A tyrosine stands out from one helix of the target, a DUF1320 domain-containing protein from Burkholderiales. Next to it is a glycine, whose lack of a side chain leaves the helix backbone open to approach. A nanobody was edited against this surface. Nothing was measured at the bench: both the structures and the outcomes came from a predictive model.

Target sequence: MPYVDQAALERRYGIEEVAQRLSMLPAGGLGDIVRDATSMIDGYLASKYALPLAQVPEALVGYACAIARYKLLGDAVTENARAQYVDAVSWLRDVAAGRVVLQQVAPVPGNSPDTVVMLAPTERLFGRSGRP

Starting nanobody: QVQLQESGGGLVQPGGSLRLSCAASGFTLSSYFMRWYRQAPGEEREFVAFITPDSDFTNYADSVKGRFTISRDNGKNTLYLQMNSLKPEDTAVYFCVAYLGYGRSSWGQGTQVTVSS

A model of the two together, with the target as the first chain:
């Protein structure tokens, strides 16, 4: 589940600015940026939370927007955008350490990255009936 | 296809050490967040360790912090778990995991670690 989309970026940075930046990307470029930001955020969250999150806090959306904008700007990154990215990463590290707690429904135990993933090499054995 | 193959498990006495390896094929290991999980008999899978793509941040379960070290060698496309000061409660099947995003992951076959006198 992505934490950031075009609407969230537009809400934070304005419709005209976002449209301009997106028009400079190759086809599918926003999707790639969203995928990269989502994978990064999920990596920090997986130690404490079942994924996908049942509820995505607004603070996480804000930090995800900062990460996506940082990636969107590329070589044109300003010091302000870099500072916002650093703040987002610092916050994610605090979540991973348990210093910040996200509001969630009770977490799924232990195998949250495993939705329909097969485990046992001896069989696919659980086929796709195993949890990914 | 993304494939992960763990090795280096075995039987070891309490206080001993093992190094687990996880060879990746079909993808570049440095592009993904990597993890170790473990599962003891009759138990659910338990998070062990996490490393970022550029190896600039690691995180550990409290039960292994200070004893286990996650690392990677991008030149060999291989993830490692160095396990020191092993205890009987570390007995489990250990899994290498690549996080693909959107709640999906790729899991290795697992390697058995048994800590017993």
């Amino acid at each position: 589940m992505p934490y950031v989309d075009q609407a969230a970026l537009e809400r934070r940075y304005g419709i005209e600015e976002v449209a301009q930046r997106l028009s400079m990307l190759p086809a599918g470029g926003l999707g790639d940026i969203v995928r990269d930001a989502t994978s990064m955020i999920d990596g920090y969250l997986a130690s404490k939370y079942a994924l996908p999150l049942a509820q995505v806090p607004e603070a996480l959306v804000g930090y995800a927007c900062a990460i996506a904008r940082y990636k969107l700007l590329g070589d044109a990154v300003t010091e302000n955008a870099r500072a916002q990215y650093v703040d987002a990463v610092s916050w994610l590290r605090d979540v991973a350490a348990g210093r910040v707690v996200l509001q969630q429904v009770a977490p799924v135990p232990g195998n949250s990255p495993d939705t329909v993933v097969m485990l046992a090499p001896t069989e696919r054995l659980f086929g796709r009936s195993g949890r990914p | 296809q993304v494939q992960l193959q763990e090795s280096g498990g075995g039987l070891v006495q309490p206080g001993g050490s093992l190094r687990l390896s996880c060879a990746a094929s079909g993808f570049t290991l440095s592009s993904y967040f990597m993890r170790w999980y473990r599962q003891a008999p009759g138990e659910e899978r338990e998070f062990v360790a996490f490393i970022t793509p550029d190896s600039d941040f690691t995180n550990y379960a409290d039960s292994v912090k200070g004893r286990f070290t996650i690392s990677r060698d991008n030149g060999k496309n291989t993830l490692y778990l160095q396990m020191n000061s092993l205890k009987p409660e570390d007995t489990a099947v250990y899994f290498c995991v690549a996080y693909l995003g959107y709640g999906r992951s790729s899991w290795g076959q697992g390697t058995q670690v048994t800590v017993s006198s």

Residues were numbered sequentially along each chain, without an antibody numbering scheme. At the start, the binder's Phe33, Phe50 and Thr52 gathered around that tyrosine, target Tyr44. In CDR2, Asp56 formed a salt bridge with target Arg93, and Asn59 hydrogen-bonded to the backbone of target Ala96. CDR3 reached target residues including Arg35 and Asp42.

## Design 1: Positions 57 and 99

Two edits to the binder, Phe57 to Tyr in CDR2 and Tyr99 to His in CDR3, were together predicted to strengthen binding. Phe57 had rested on target Arg93, while Tyr57 lay against both Arg93 and Tyr44 as the binder shifted. His99 gave up a hydrogen bond to target Asp42 and packing against Asp42 and Leu51, and only grazed Ala46. Neither edit could be credited alone, and both were carried forward.

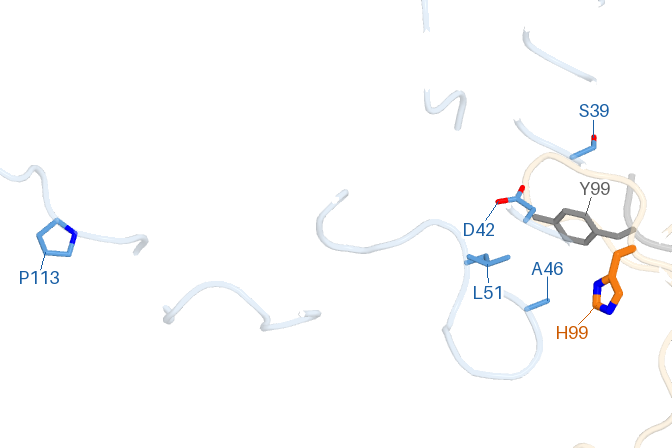
Tyr99 to His near target Asp42, Ala46 and Leu51, with the old side chain in gray, the new one in orange and target residues in blue. The close-ups each come from a single predicted structure, whose polar contacts are dashed; the discussion ignores those that don't recur across predictions.

## Design 2: Positions 35 and 100

With Arg35 to Ala in CDR1 and Leu100 to Asn in CDR3, computed binding fell sharply. The model could no longer place the binder reliably. Its Arg35 had hydrogen-bonded to target Ser47 and the Gly43 backbone, whereas Leu100 had only brushed target Ser39. Losing the arginine was the likelier cause, though it was not isolated. Both edits were dropped.

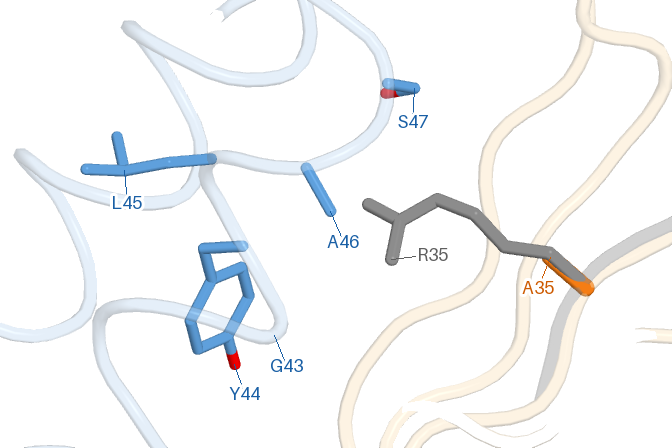
Binder Arg35 to Ala, overlaid on the earlier pose beside target Gly43, Ala46 and Ser47.

## Design 3: Position 35

Changing the binder's Arg35 to Tyr was predicted to make it bind far better. Like the arginine, Tyr35 lay against target Ala46 and Ser47, but it hydrogen-bonded to the backbone of Ser47 as well as that of Gly43. The binder shifted, bringing its Phe50 against target Ser47. A rigid ring with a hydroxyl may have served this exposed backbone better than a flexible, charged chain. The edit was kept.

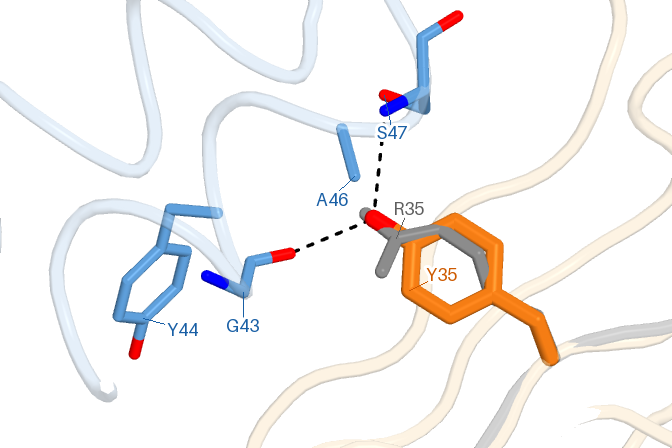
Binder Arg35 to Tyr near target Gly43, Ala46 and Ser47, with the old binder overlaid on the new pose.

## Design 4: Positions 50 and 57

Phe50 to Leu and Tyr57 to Thr, both in CDR2, made the nanobody much less likely to bind, by the model. No dependable arrangement of the complex emerged. Phe50 had touched target Tyr44, Ser47 and Ala96, and Tyr57 had spanned target Tyr44 and Arg93 while hydrogen-bonding to the Arg93 backbone. The pair removed two rings from around target Tyr44, without showing which mattered. Design 3 remained the best design so far.

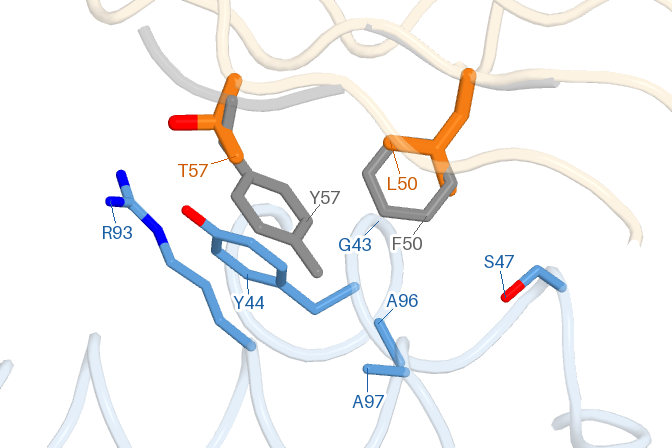
Tyr57 to Thr and Phe50 to Leu, overlaid on the earlier pose near target Tyr44, Ser47, Arg93 and Ala96.

## Design 5: Positions 27 and 105

After Phe27 to Asn in CDR1 and Ser105 to Ala in CDR3, computed binding went up. Position 27 had no lasting target contact before or after, and Ala105 merely grazed target Thr122. As the binder shifted, His99 moved from target Ala46 to Asp42, and Tyr35 lost its contacts with target Ser47. These changes did not clearly explain the gain. Both edits were carried forward.

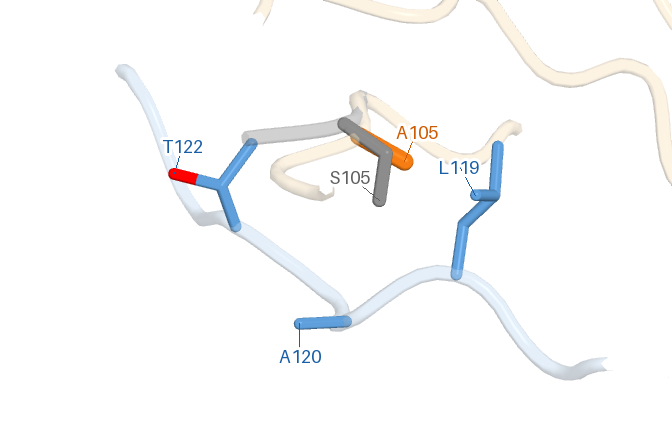
Ser105 to Ala near target Leu119, Ala120 and Thr122, with the old binder overlaid on the new pose.

## Design 6: Positions 99 and 102

His99 to Tyr and Tyr102 to Phe, both in CDR3, left predicted binding about level. Tyr99 added a hydrogen bond to target Asp42, while Phe102 stayed against target Arg35 but lost Thr38. The effects may have cancelled, or both may have been small. Neither edit was kept.

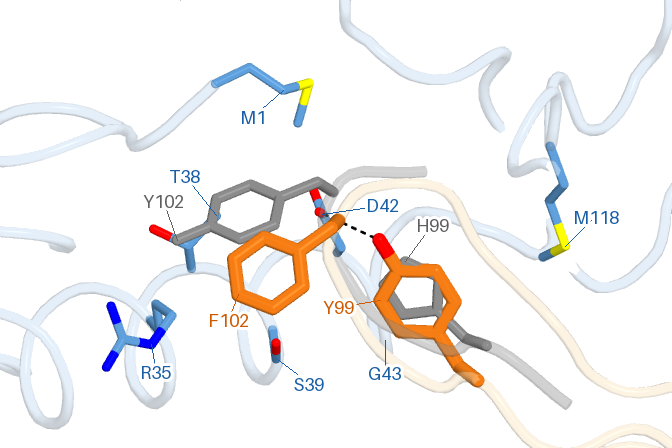
His99 to Tyr and Tyr102 to Phe beside target Arg35, Thr38 and Asp42.

## Design 7: Position 57

Tyr57 to Glu was predicted to weaken binding greatly. The tyrosine had covered target Tyr44 and Arg93 and bonded to the latter's backbone, and without it the model found no convincing placement. A carboxylate might seem a natural partner for arginine, but binder Asp56 already filled that role. This spot probably called for a broad aromatic face, and Tyr57 stayed.

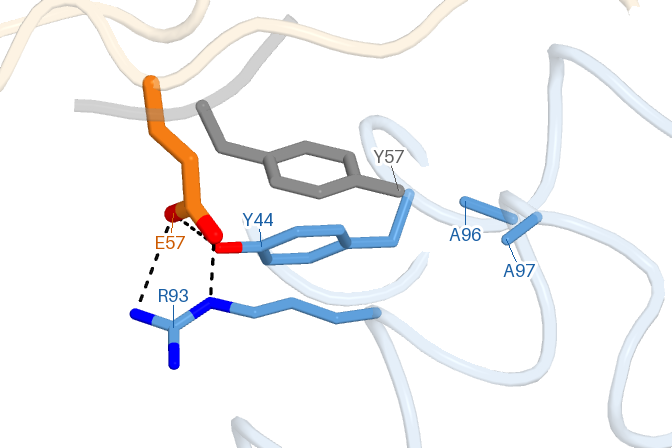
Tyr57 to Glu near target Tyr44, Arg93 and Ala96.

## Design 8: Positions 52 and 103

The design with Thr52 to Val in CDR2 and Gly103 to Lys in CDR3 was expected to be a weaker binder. Valine, similar in shape to threonine, still met target Tyr44. Lys103 lay against target Pro52, whereas the glycine had skimmed Asp42 and Leu51. The binder shifted and its Asp56 lost the salt bridge to target Arg93, a plausible cost that could not be pinned on either edit. Both were discarded.

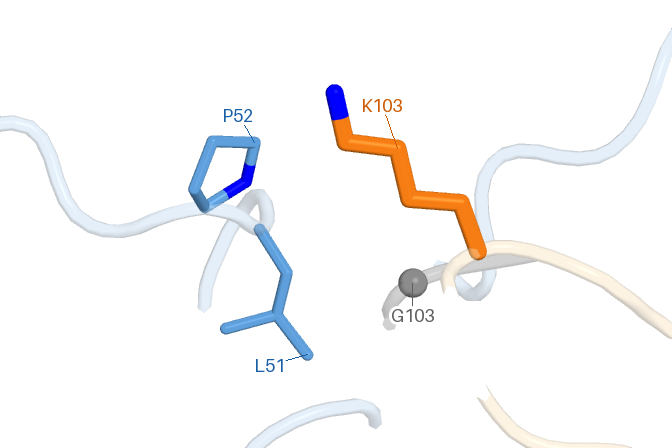
Gly103 to Lys beside target Leu51 and Pro52.

## Design 9: Position 52

Thr52 to Tyr sent computed binding steeply down. Threonine had sat against target Tyr44, but the variant had no trustworthy position on the target. With binder Phe33, Phe50 and Tyr57 already around that residue, there was probably no room for another ring. The threonine was retained.

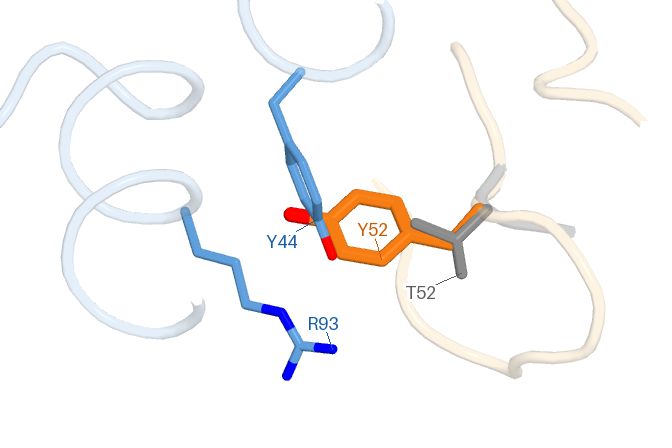
Thr52 to Tyr, overlaid on the earlier pose near target Tyr44 and Arg93.

## Design 10: Positions 35 and 57

Carrying Tyr35 to Met and Tyr57 to Arg, the nanobody was predicted to bind far worse. It docked in a different orientation. Met35 touched target Gly43 without the tyrosine's hydrogen bond, and Arg57 left target Tyr44 and Arg93 for a faint contact with Ser47. The missing hydroxyl at 35 and repulsion between binder Arg57 and target Arg93 could each have contributed. The pair was rejected.

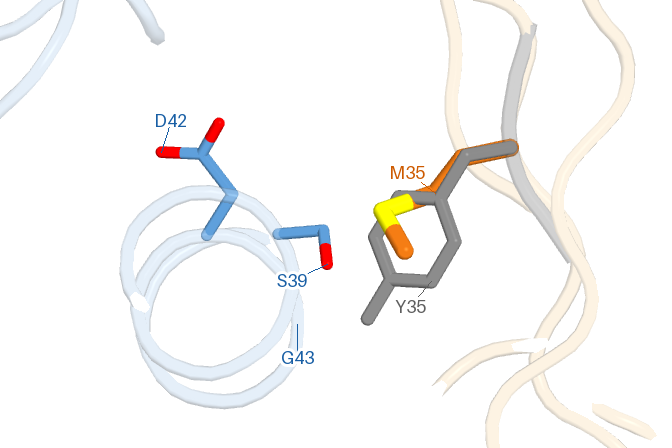
Tyr35 to Met near target Ser39, Asp42 and Gly43, with the old binder overlaid on the new pose.

## Design 11: Position 100

Leu100 to Tyr made little difference to computed binding. The leucine had held no regular contact in the best design so far. After a shift, Tyr100 made a backbone hydrogen bond to target Ser39, and binder Tyr102 gained one to target Asp42. Such bonds replace bonds to water, which may explain why they brought no clear benefit. The edit was not adopted.

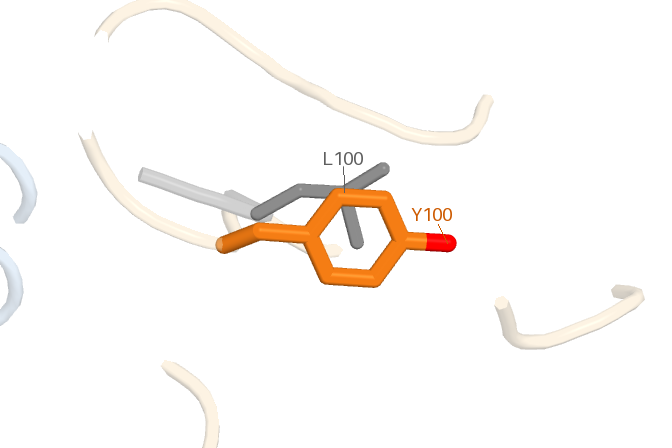
Leu100 to Tyr, with the old binder overlaid on the new pose and no target residue near enough to draw.

## Design 12: Positions 35 and 103

Tyr35 to Asp, paired with Gly103 to Ala, made binding far less likely, by the model. The complex took no well-defined form. Aspartate was probably too short to replace the tyrosine at target Gly43 and Ala46, and it brought negative charge toward target Asp42. A methyl group might also have crowded the spot where Gly103 skimmed target Asp42 and Leu51. Neither edit survived.

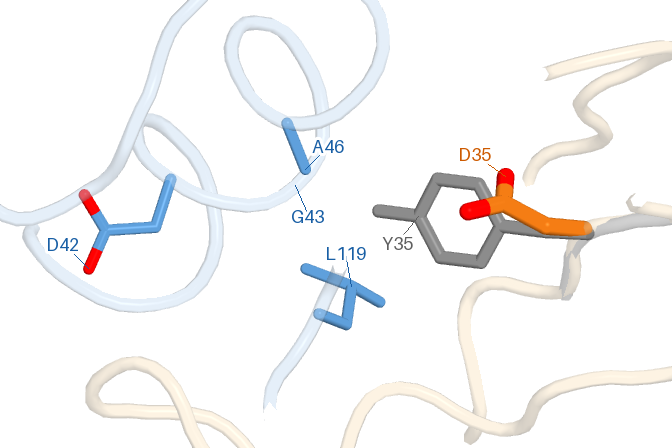
Tyr35 to Asp, overlaid on the earlier pose near target Asp42, Gly43 and Ala46.

## Design 13: Position 99

His99 to Tyr, this time alone, was predicted to leave binding essentially unchanged. Both rings rested on target Asp42, and the tyrosine added a hydrogen bond to it as the binder shifted. This indifference hinted that Tyr57 had supplied the gain in design 1, although the surrounding sequence had since changed. His99 stayed.

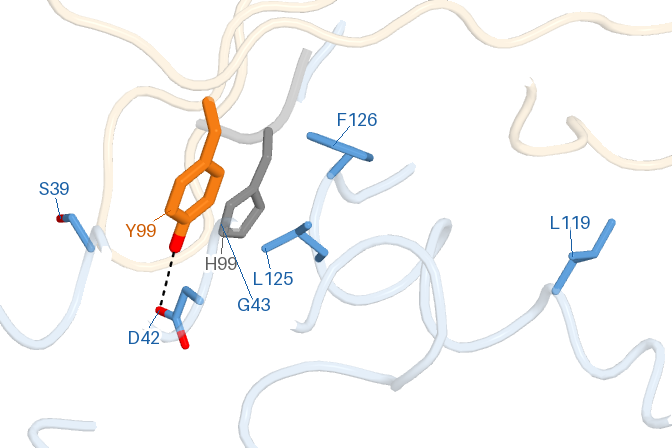
His99 to Tyr near target Ser39, Asp42 and Gly43.

## Design 14: Position 50

With Phe50 to Leu alone, the nanobody was expected to bind about as well as before. The ring had met target Tyr44, Ser47 and Ala96, whereas leucine scarcely reached Ser47. The binder shifted, and its Asn59 stopped packing against target Ala96. Those contacts seemed dispensable, which pointed to Tyr57 to Thr, or the combination, as the trouble in design 4. The edit was not carried forward.

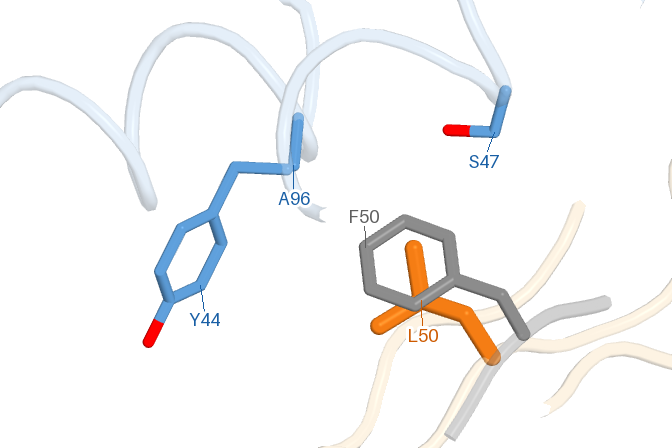
Phe50 to Leu beside target Tyr44, Ser47 and Ala96.

## Design 15: Position 102

When Tyr102 to Asn was tried, computed binding held roughly steady. The tyrosine had leaned on target Arg35 and Thr38, while asparagine made no persistent contact in the shifted complex. That stretch of helix apparently contributed little. Design 5 remained the best design so far.

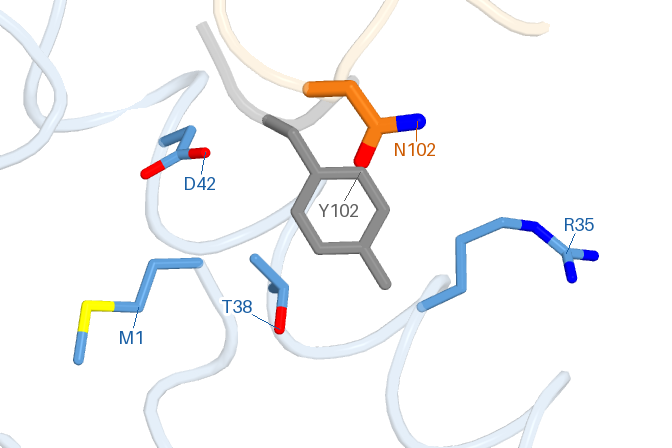
Tyr102 to Asn near target Met1, Arg35 and Thr38.

## Design 16: Positions 56 and 105

Asp56 to Tyr and Ala105 to Lys were together predicted to weaken binding. The salt bridge to target Arg93 vanished, and Tyr56 found no lasting partner. The binder shifted, and position 105 traded a glancing contact with target Thr122 for one with Ala46. As in design 8, the lost charge pair was a plausible cause, but the lysine could not be excluded. Both edits were dropped.

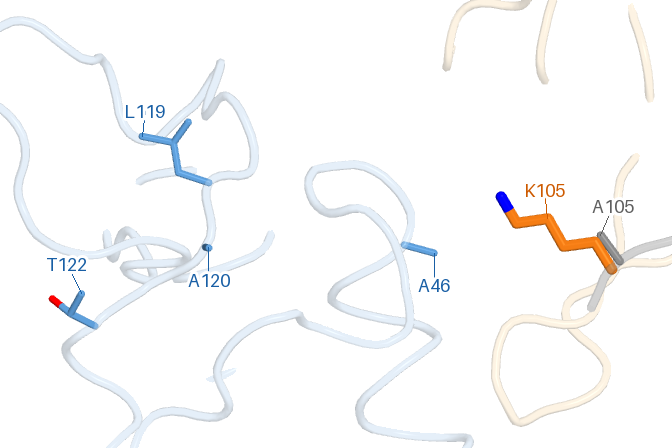
Ala105 to Lys near target Ala46, Leu119 and Thr122.

## Design 17: Positions 35 and 52

Tyr35 to Leu with Thr52 to Ile gave what was expected to be a much weaker binder. The model could not settle on a bound arrangement. Leucine had no hydroxyl to offer the backbone of target Gly43, and isoleucine added bulk where threonine had met target Tyr44. Either could have been responsible, and neither was kept.

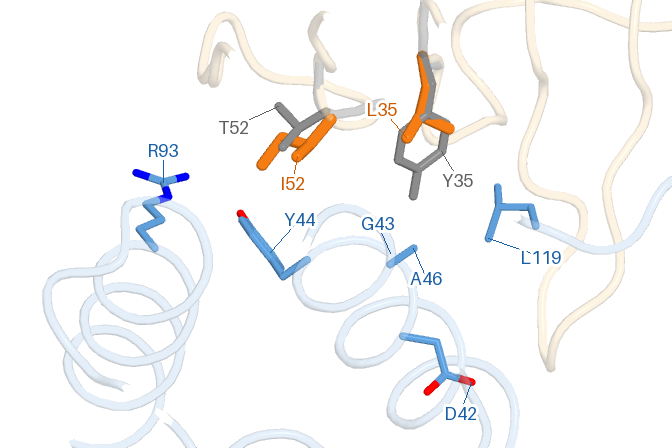
Tyr35 to Leu and Thr52 to Ile, overlaid on the earlier pose near target Gly43, Tyr44 and Ala46.

## Design 18: Position 50

Phe50 to Tyr caused a large drop in computed binding. A single added hydroxyl left the binder without a credible placement. Phenylalanine had fitted among target Tyr44, Ser47 and Ala96, where the extra group may have clashed or been buried without a partner. Since leucine had been tolerated, the position appeared to suit a nonpolar side chain no larger than phenylalanine. The edit was rejected.

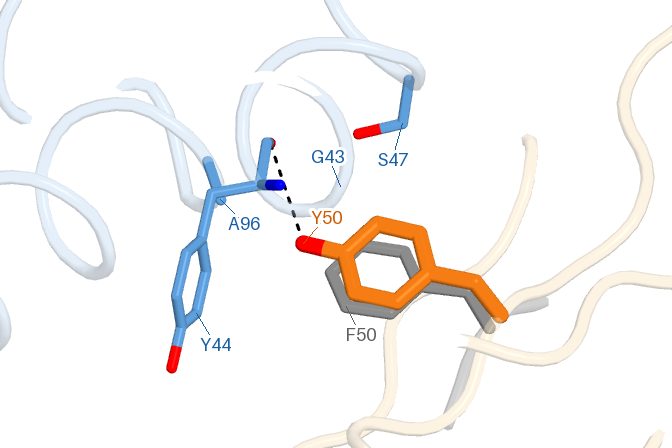
Phe50 to Tyr among target Gly43, Tyr44, Ser47 and Ala96.

## What the predictions favored

Design 5 was the best overall and was predicted to bind far better than the start, with a confidently modelled interface. It carried Phe27 to Asn, Arg35 to Tyr, Phe57 to Tyr, Tyr99 to His and Ser105 to Ala.

Final nanobody: QVQLQESGGGLVQPGGSLRLSCAASGNTLSSYFMYWYRQAPGEEREFVAFITPDSDYTNYADSVKGRFTISRDNGKNTLYLQMNSLKPEDTAVYFCVAHLGYGRASWGQGTQVTVSS

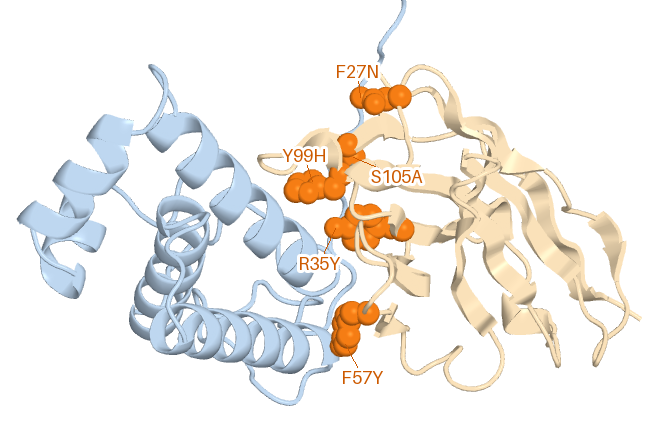
The whole final complex, with the target in pale blue, the binder in pale orange and side chains that differ from the start as orange spheres.

Several binder contacts were never tested by an edit. Phe33 lay on target Met40, Gly43 and Tyr44, and Asn59 bonded to the backbone of target Ala96. In the framework, Tyr37 met target Val116 and Met118, Arg45 met target Met118, and Phe47 met target Ser47.

Among the positions tested, the predictions favored tyrosines at 35 and 57, each combining ring packing with a hydrogen bond to the target's backbone. Tyr35, the clearest single gain, served target Gly43 and Ala46, while Tyr57 bridged target Tyr44 and Arg93. Around target Tyr44, they also favored a compact threonine at 52 and a nonpolar phenylalanine or leucine at 50. An aspartate at 56, paired with target Arg93, probably helped. CDR3 positions 99, 100 and 102 were permissive, and extra hydrogen bonds there brought no clear predicted gain.

The changes to avoid, by the model, were tyrosine at 50 or 52 and glutamate at 57. On the less direct evidence of paired edits, the predictions also disfavored other nonaromatic residues at 57, small, aliphatic or acidic residues at 35, and loss of the salt bridge from 56.